# Mutating a helical minibinder against a YbaB/EbfC protein

The target was a YbaB/EbfC family nucleoid-associated protein from Kibdelosporangium philippinense. The site ran along its N-terminal helical region and into a hydrophobic patch of helices and loops nearer the C-terminus.

Target sequence: MVVYLSGQLIEVIDVSSLEEQLQQAFDEFERRRGVAVDIHRQLAEIEVTVTAPRNVVSVTVGQHGQVRSVQFPTTAYRRLTPSELAATVMDTIAKAQAESRDKMAELMAPMTPPGFDLKAMMDGTANLDALLPKDFDGSGFFERPTA

Starting binder, 94 residues in three helices: SNDDEELKKLKKKLKELYKKAKNAQGMSPDDLFKLLVEIDETIYKIIKLLKKGNRKRMRKIKKILEEMLKDPDVDESIKEIAREKIEIIEKALQ

The predicted pose of the binder on its target:
């Protein structure tokens, strides 16, 4: 390594500029860390209720789609065969679970890098190779001058 | 150095998390959230180490410039440049 007086003086500008860039990145990711705790708490509070047509059945699910209640708000269920009622319950559960995933995707949006589609990823329909940034490979992201 | 080895570990971890993200199809919402948080935490730690390393370099350069100010063989015009550069470093380290 050859370090001259002029090399030391020129390097001051480079390291000072890099410090400013690193500080900006540090501040951004510090903010993202703070948001993550609040998002996790709000996700735990998600509760979705979906009611089938004609008030046949009402289903409540939590953040993971876990069924918390199945209720029959009226006597309308009596007009269905057991097979028809079971199908309606299953459809209502599926709709409640989909709505819960939509709410989670909305809450997680501040954590989502550009180009990611959280809903598609959670539903299993995403082509992840198409969604990931091409320049996010980890090696080029942090190629900065070092001593 | 200890920080250089940690940086290598974090870069390797970030690559592995990226591979996990490529294979995240069908991942539960909870696991996806944890993965996104872990990616962010890993990037944050990398930035922190890079910042620490760059600040160490700034302090080393400042020390060299301060020794130049004490050297009677160094021309006064060069010392004035060194003082200006010390001030730049001090401002950046605030």
């Amino acid at each position: 390594m050859v370090v001259y007086l002029s090399g030391q003086l020129i390097e001051v500008i480079d390291v000072s500029s890099l410090e400013e860039q690193l500080q900006q990145a540090f501040d951004e990711f510090e903010r993202r860390r703070g948001v993550a705790v609040d998002i996790h708490r709000q996700l735990a509070e998600i509760e979705v209720t979906v009611t089938a047509p004609r008030n046949v059945v009402s289903v409540t699910v939590g953040q993971h789609g876990q069924v918390r209640s199945v209720q029959f708000p009226t006597t309308a269920y009596r007009r269905l065969t057991p097979s028809e009622l079971a199908a309606t319950v299953m459809d209502t559960i599926a709709k409640a679970q989909a709505e819960s995933r939509d709410k989670m995707a909305e809450l997680m949006a501040p954590m989502t890098p550009p180009g990611f589609d959280l809903k598609a990823m959670m539903d299993g329909t995403a082509n992840l190779d198409a969604l990931l940034p091409k320049d996010f490979d980890g090696s080029g992201f942090f190629e900065r001058p070092t001593a | 150095s200890n920080d250089d080895e940690e940086l290598k570990k974090l870069k390797k971890k970030l690559k592995e998390l990226y591979k996990k993200a490529k294979n995240a199809q069908g991942m539960s919402p909870d696991d996806l959230f944890k993965l996104l948080v872990e990616i962010d935490e890993t990037i944050y730690k990398i930035i922190k180490l890079l910042k620490k390393g760059n600040r160490k370099r700034m302090r080393k350069i400042k020390k060299i410039l301060e020794e130049m100010l004490k050297d009677p063989d160094v021309d006064e015009s060069i010392k004035e440049i060194a003082r200006e550069k010390i001030e730049i470093i001090e401002k950046a380290l605030q």

All structures and binding outcomes here were computed, not measured. Each design was compared with the best so far, called the working design. Mutations always refer to the binder.

## Asp40Ser, Glu41Gly, Lys51Ser and Ile78Val

Together these mutations lowered predicted binding and were dropped. The first three removed helix 2's salt bridges to target Arg32, Arg33 and Glu19, respectively. Ser51 still hydrogen-bonded to Glu19 but lost Gln23 and Phe26, while Ser40 gained a hydrogen bond to the target's Met111 backbone. Val78, in helix 3, kept target Leu5. Lost charge pairing and packing may explain the decline, though no mutation was isolated.

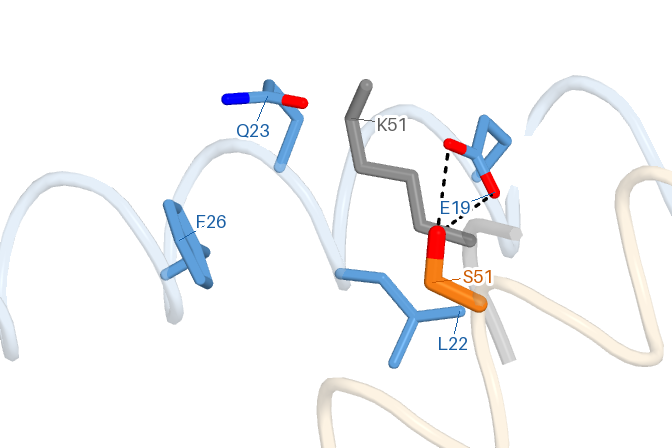
Lys51Ser with target Glu19, Leu22, Gln23 and Phe26, showing the old side chain in gray, the new in orange and the target in blue. The close-ups each come from a single predicted structure, whose polar contacts are dashed; the text follows the consensus of the predictions, so the two can differ.

## Pro29Leu, Asp30Val, Leu36Phe and Ala92Leu

This set was predicted to bind more tightly and became the working design. In helix 2, Leu29 added target Arg101 and Met108 to proline's contacts, Val30 stayed against His64, and Phe36 added Thr112 to a patch of Pro113, Phe116 and Leu118. In helix 3, Leu92 packed against target Ser16 and Glu19, which alanine had only grazed. Burying more nonpolar surface plausibly helped, but the credit belongs to the group.

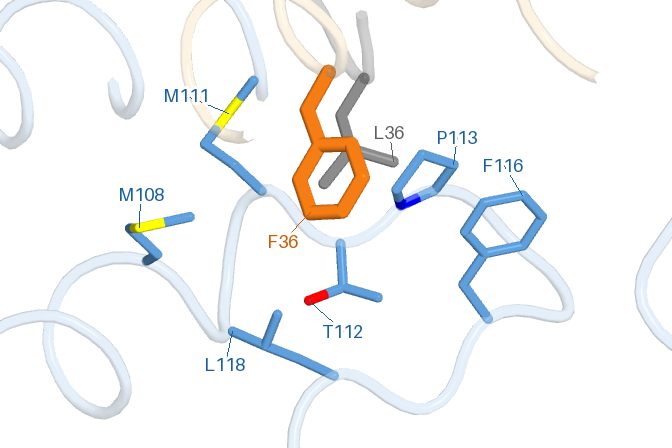
Leu36Phe with target Met108, Met111, Thr112, Pro113, Phe116 and Leu118.

## Leu29Met

The model suggested that Leu29Met left affinity where it was, so leucine stayed. Methionine kept target Met104 and Met108 and traded Arg101 and Met122 for Ala105. This greasy patch seemed to accept either side chain.

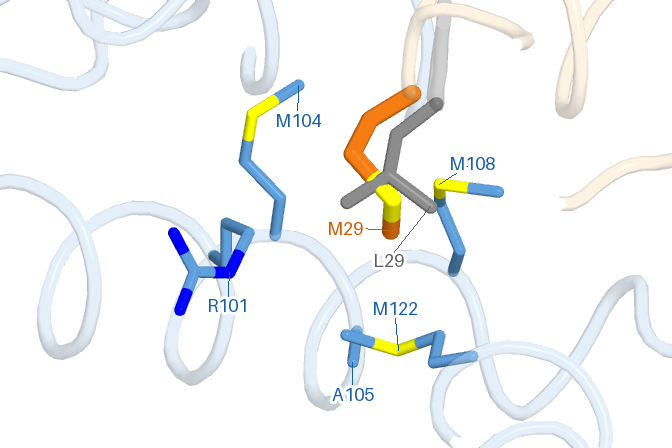
Leu29Met with target Arg101, Met104, Ala105, Met108 and Met122.

## Ile61Leu

In silico, Ile61Leu was on par with the working design and was not kept. This helix 2 side chain held on to target Glu11 while shifting from Val15 to Gln8 and Val12, apparently an even exchange.

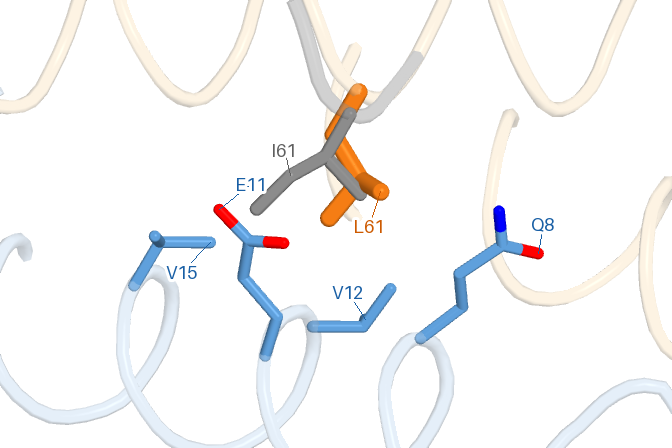
Ile61Leu with target Gln8, Glu11, Val12 and Val15.

## Gly53Thr

Gly53Thr kept predicted binding steady and was set aside. Threonine added bulk to helix 2, but neither residue made a lasting contact with the target.

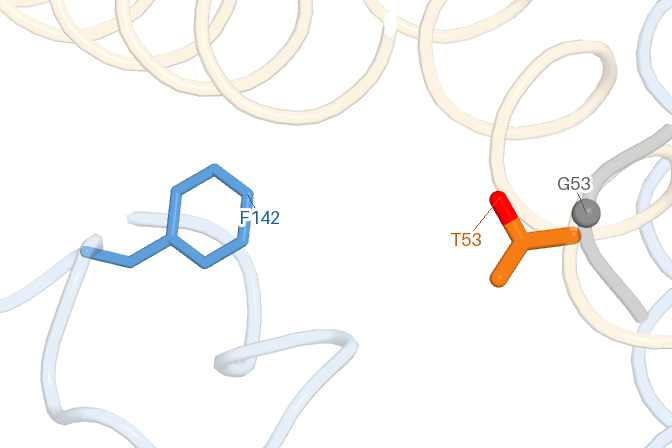
Gly53Thr with target Phe142.

## Arg57Gln

Arg57Gln was probably indistinguishable from the working design in predicted binding, and arginine remained. Both residues packed from helix 2 against target Val15. Glutamine also hydrogen-bonded to Glu11, with no evident benefit.

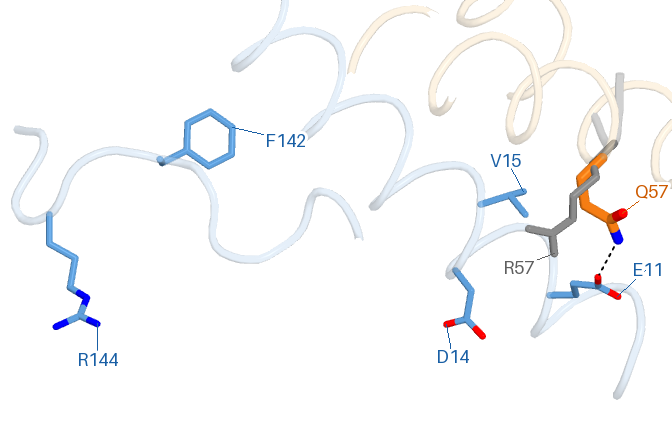
Arg57Gln with target Glu11, Asp14 and Val15.

## Ala21Lys, Ile47Thr, Lys51Ala and Asn54Tyr

The model suggested far lower affinity for this combination, which was discarded. It could not be placed reliably on the target, so only the old contacts can be read. Ala21, in helix 1, had touched target Phe116. In helix 2, Ile47 had packed against target Ala25, Phe26 and Phe29, Lys51 had paired with Glu19, and Asn54 had hydrogen-bonded to the Val15 backbone. Added polarity at hydrophobic contacts, a lost salt bridge or crowding by tyrosine could each have contributed.

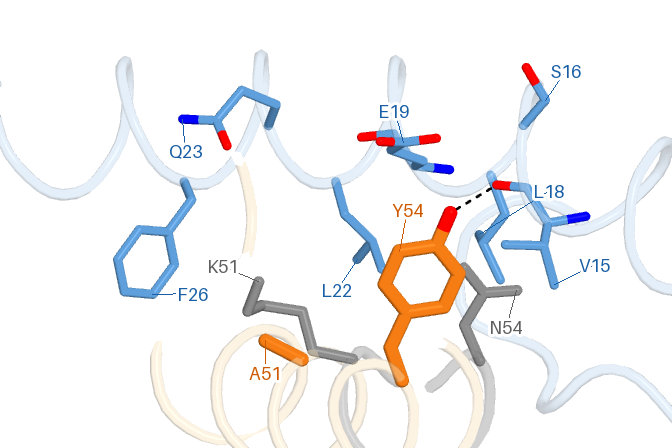
Asn54Tyr and Lys51Ala with target Val15, Leu18, Glu19, Leu22, Gln23 and Phe26.

## Leu50Arg

The computed affinity of Leu50Arg matched the working design's, and leucine was retained. Both residues packed from helix 2 against target Leu22 and Phe142, so arginine's aliphatic stem may have stood in for leucine.

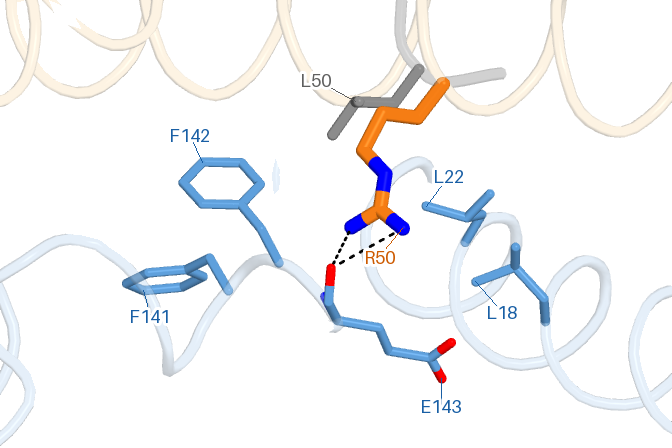
Leu50Arg with target Leu18, Leu22, Phe141 and Phe142.

## Lys48Arg

Here Lys48Arg left predicted binding unchanged and was not adopted. Either long, basic side chain lay against target Phe26, as one might expect of so conservative a swap in helix 2.

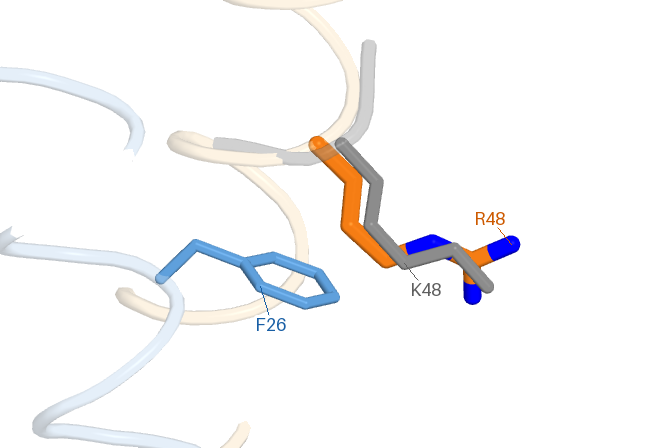
Lys48Arg with target Phe26.

## Asp40Ile, Leu50Tyr, Ile61Tyr and Lys85Tyr

This set was predicted to bind about as well as the working design and went no further. Ile40 gave up the salt bridge to target Arg32 and contact with Met111, but reached Arg33 and Pro113. Tyr50 kept leucine's partners, Tyr61 added target Gln8 and Val12, and Tyr85 in helix 3 added Ile13. Gains and losses may have cancelled.

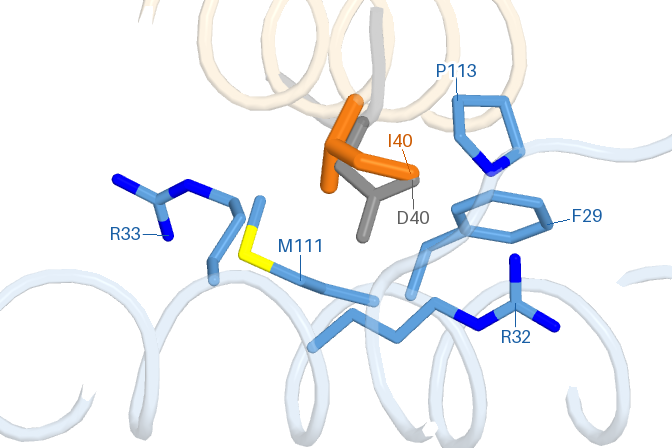
Asp40Ile with target Phe29, Arg32, Arg33, Met111 and Pro113.

## Leu14Met

The model put Leu14Met at about the same affinity, so it was left out. In the working design this helix 1 leucine had no stable target contact, and methionine only brushed target Leu132.

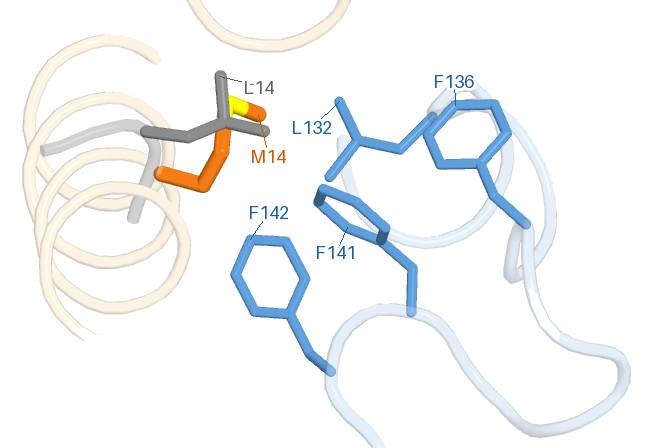
Leu14Met with target Leu132, Phe136, Phe141 and Phe142.

## Asp40Asn

In silico, Asp40Asn improved affinity, and it joined the working design. Aspartate had formed a salt bridge with target Arg32 and packed against Phe29 and Met111. Asparagine kept Phe29 and hydrogen-bonded to both Arg32 and the Met111 backbone.

An amide can donate a hydrogen bond as well as accept one, and a neutral group is cheaper to bury, which may explain the gain. Serine had also reached that backbone, but without holding Arg32 and alongside other mutations.

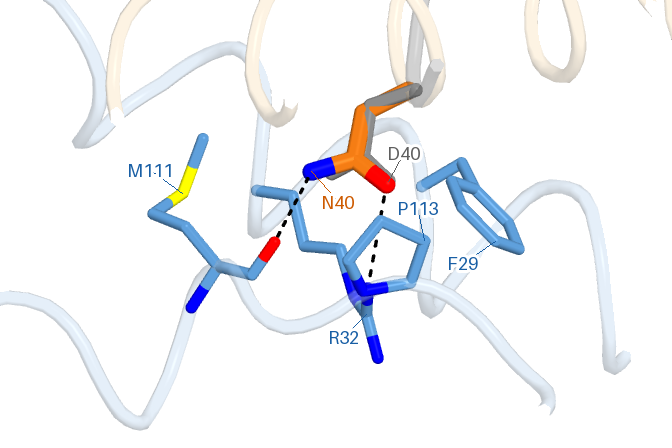
Asp40Asn with target Phe29, Arg32, Met111 and Pro113.

## Ser28Gln

Ser28Gln held predicted binding level and was not carried forward. From the loop before helix 2, glutamine packed against and hydrogen-bonded to target His64, which serine had scarcely reached. A bond at the interface's edge may offer little over one to water.

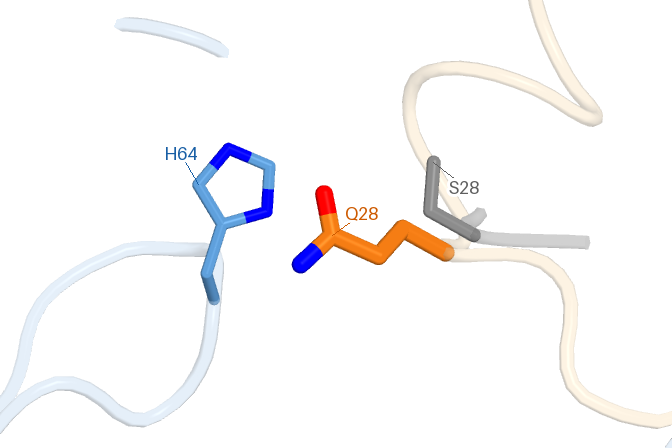
Ser28Gln with target His64.

## Leu14Val

Leu14Val was predicted to be no tighter or looser than the working design, and leucine stayed. Neither side chain engaged the target consistently, in keeping with the methionine result.

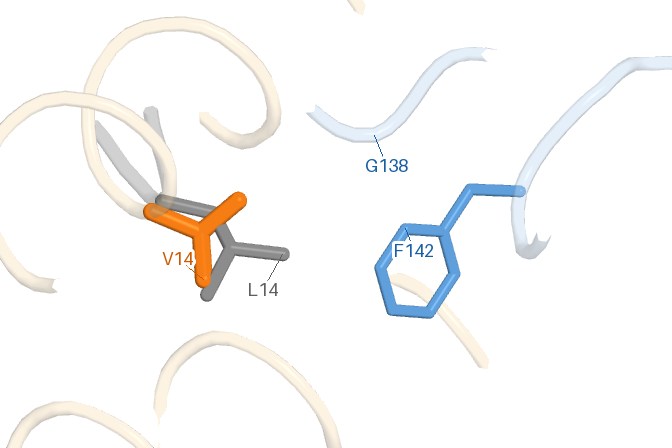
Leu14Val with target Gly138 and Phe142.

## Ala21Leu

The model suggested that Ala21Leu raised affinity, and it entered the working design. Alanine had touched only target Phe116, whereas leucine also reached Pro113 and Leu131, probably filling spare hydrophobic space. Its helix 1 neighbors adjusted too: Ala24 gained target Phe116 and Gln25 gained Met121, while Lys22 lost its salt bridge to Asp129.

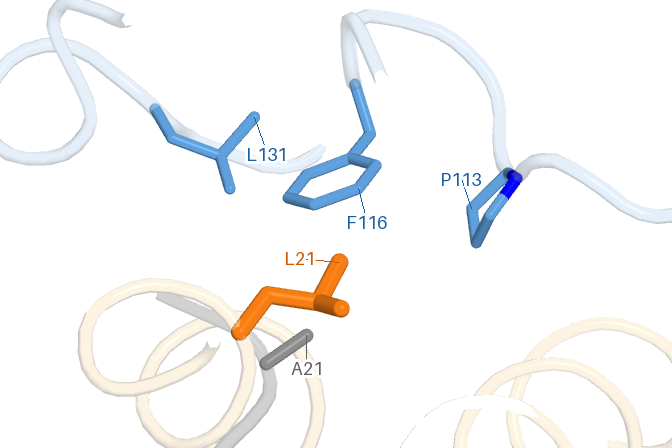
Ala21Leu with target Pro113, Phe116 and Leu131.

## Ile64Gln

Computed affinity for Ile64Gln was comparable to the working design's, so isoleucine remained. It had packed from helix 2 against target Tyr4 and Gln8. Glutamine lost Tyr4 but hydrogen-bonded to Gln8, seemingly a fair trade.

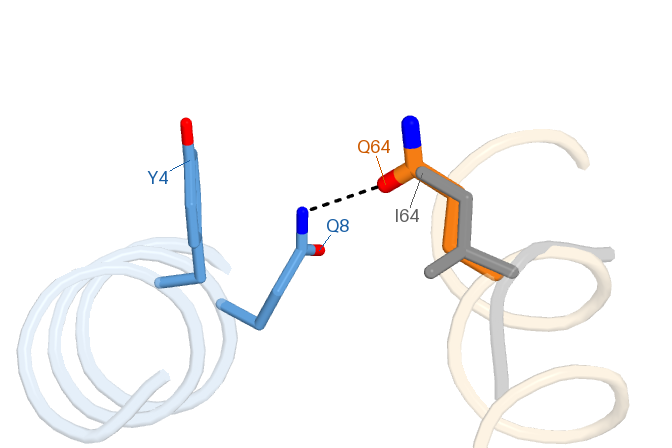
Ile64Gln with target Tyr4 and Gln8.

## Arg57Met

Here Arg57Met made no clear difference to predicted binding and was passed over. Arginine, in this working design, paired with target Glu11 and touched Val15, whereas methionine packed against Leu5 and Ile10. Neighboring contacts changed too, suggesting that the target's N-terminus could settle in more than one way.

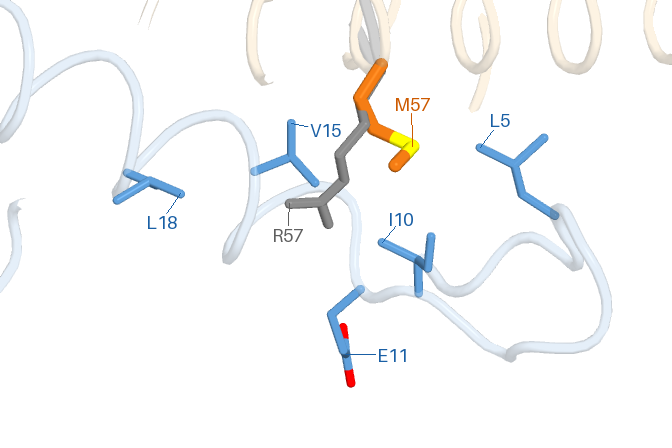
Arg57Met with target Leu5, Ile10, Glu11, Val15 and Leu18.

## Ile64Glu

Ile64Glu was predicted to bind much like the working design and was not retained. Glutamate lost the packing against target Tyr4 and Gln8 and sat near the like-charged Glu11. These contacts do not explain why no penalty appeared.

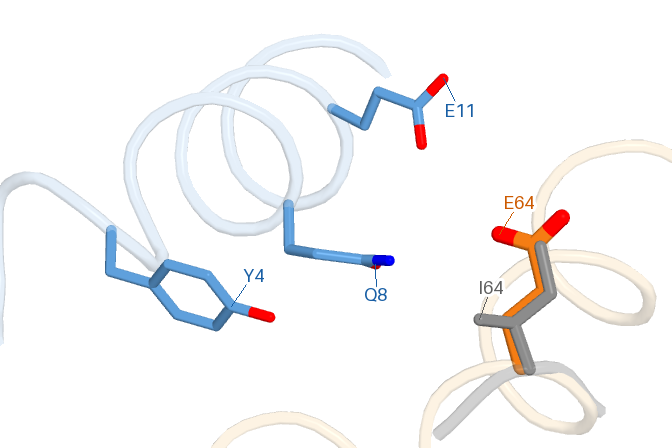
Ile64Glu with target Tyr4, Gln8 and Glu11.

## What this target wants from a binder

The best design carried Ala21Leu, Pro29Leu, Asp30Val, Leu36Phe, Asp40Asn and Ala92Leu. It was predicted to bind far better than the start, with a confidently modelled interface.

Final binder: SNDDEELKKLKKKLKELYKKLKNAQGMSLVDLFKLFVEINETIYKIIKLLKKGNRKRMRKIKKILEEMLKDPDVDESIKEIAREKIEIIEKLLQ

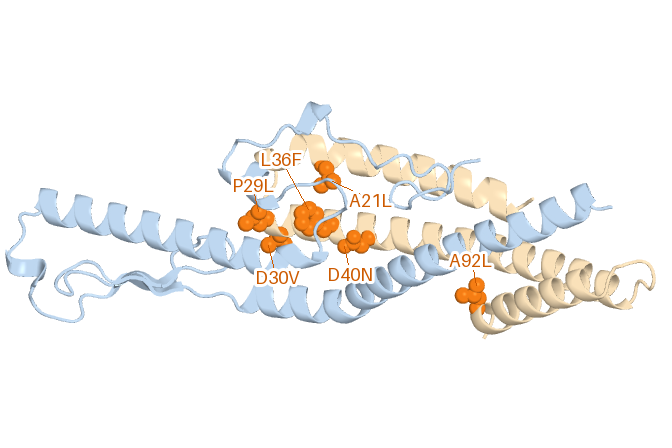
The final complex, with the target pale blue, the binder pale orange and side chains that differ from the start as orange spheres.

The predictions favored substantial hydrophobic side chains against the target's patch from Met104 to Leu131. Binder Leu21 helped on its own, Leu29 and Phe36 arrived in a successful group with Val30 and Leu92, and the unchanged Phe33 packed against target Ile39, Leu43 and Met108. At binder position 40, they favored a neutral amide linking target Arg32 to the Met111 backbone.

Further along helix 2, binder Ile43, Tyr44 and Ile47 covered target Phe29, the latter two also covering Phe26, while Glu41, Lys51 and Arg55 supplied salt bridges and Asn54 a backbone hydrogen bond. Binder positions 14, 28, 48, 50, 53, 57, 61 and 64 tolerated the substitutions tried, with no predicted gain.

The predictions argued against stripping several salt bridges at once, or changing binder Ile47, Lys51 and Asn54 together with a charge at position 21. Both unfavorable designs shortened Lys51, so keeping it long and basic looks prudent, although it was never tested alone.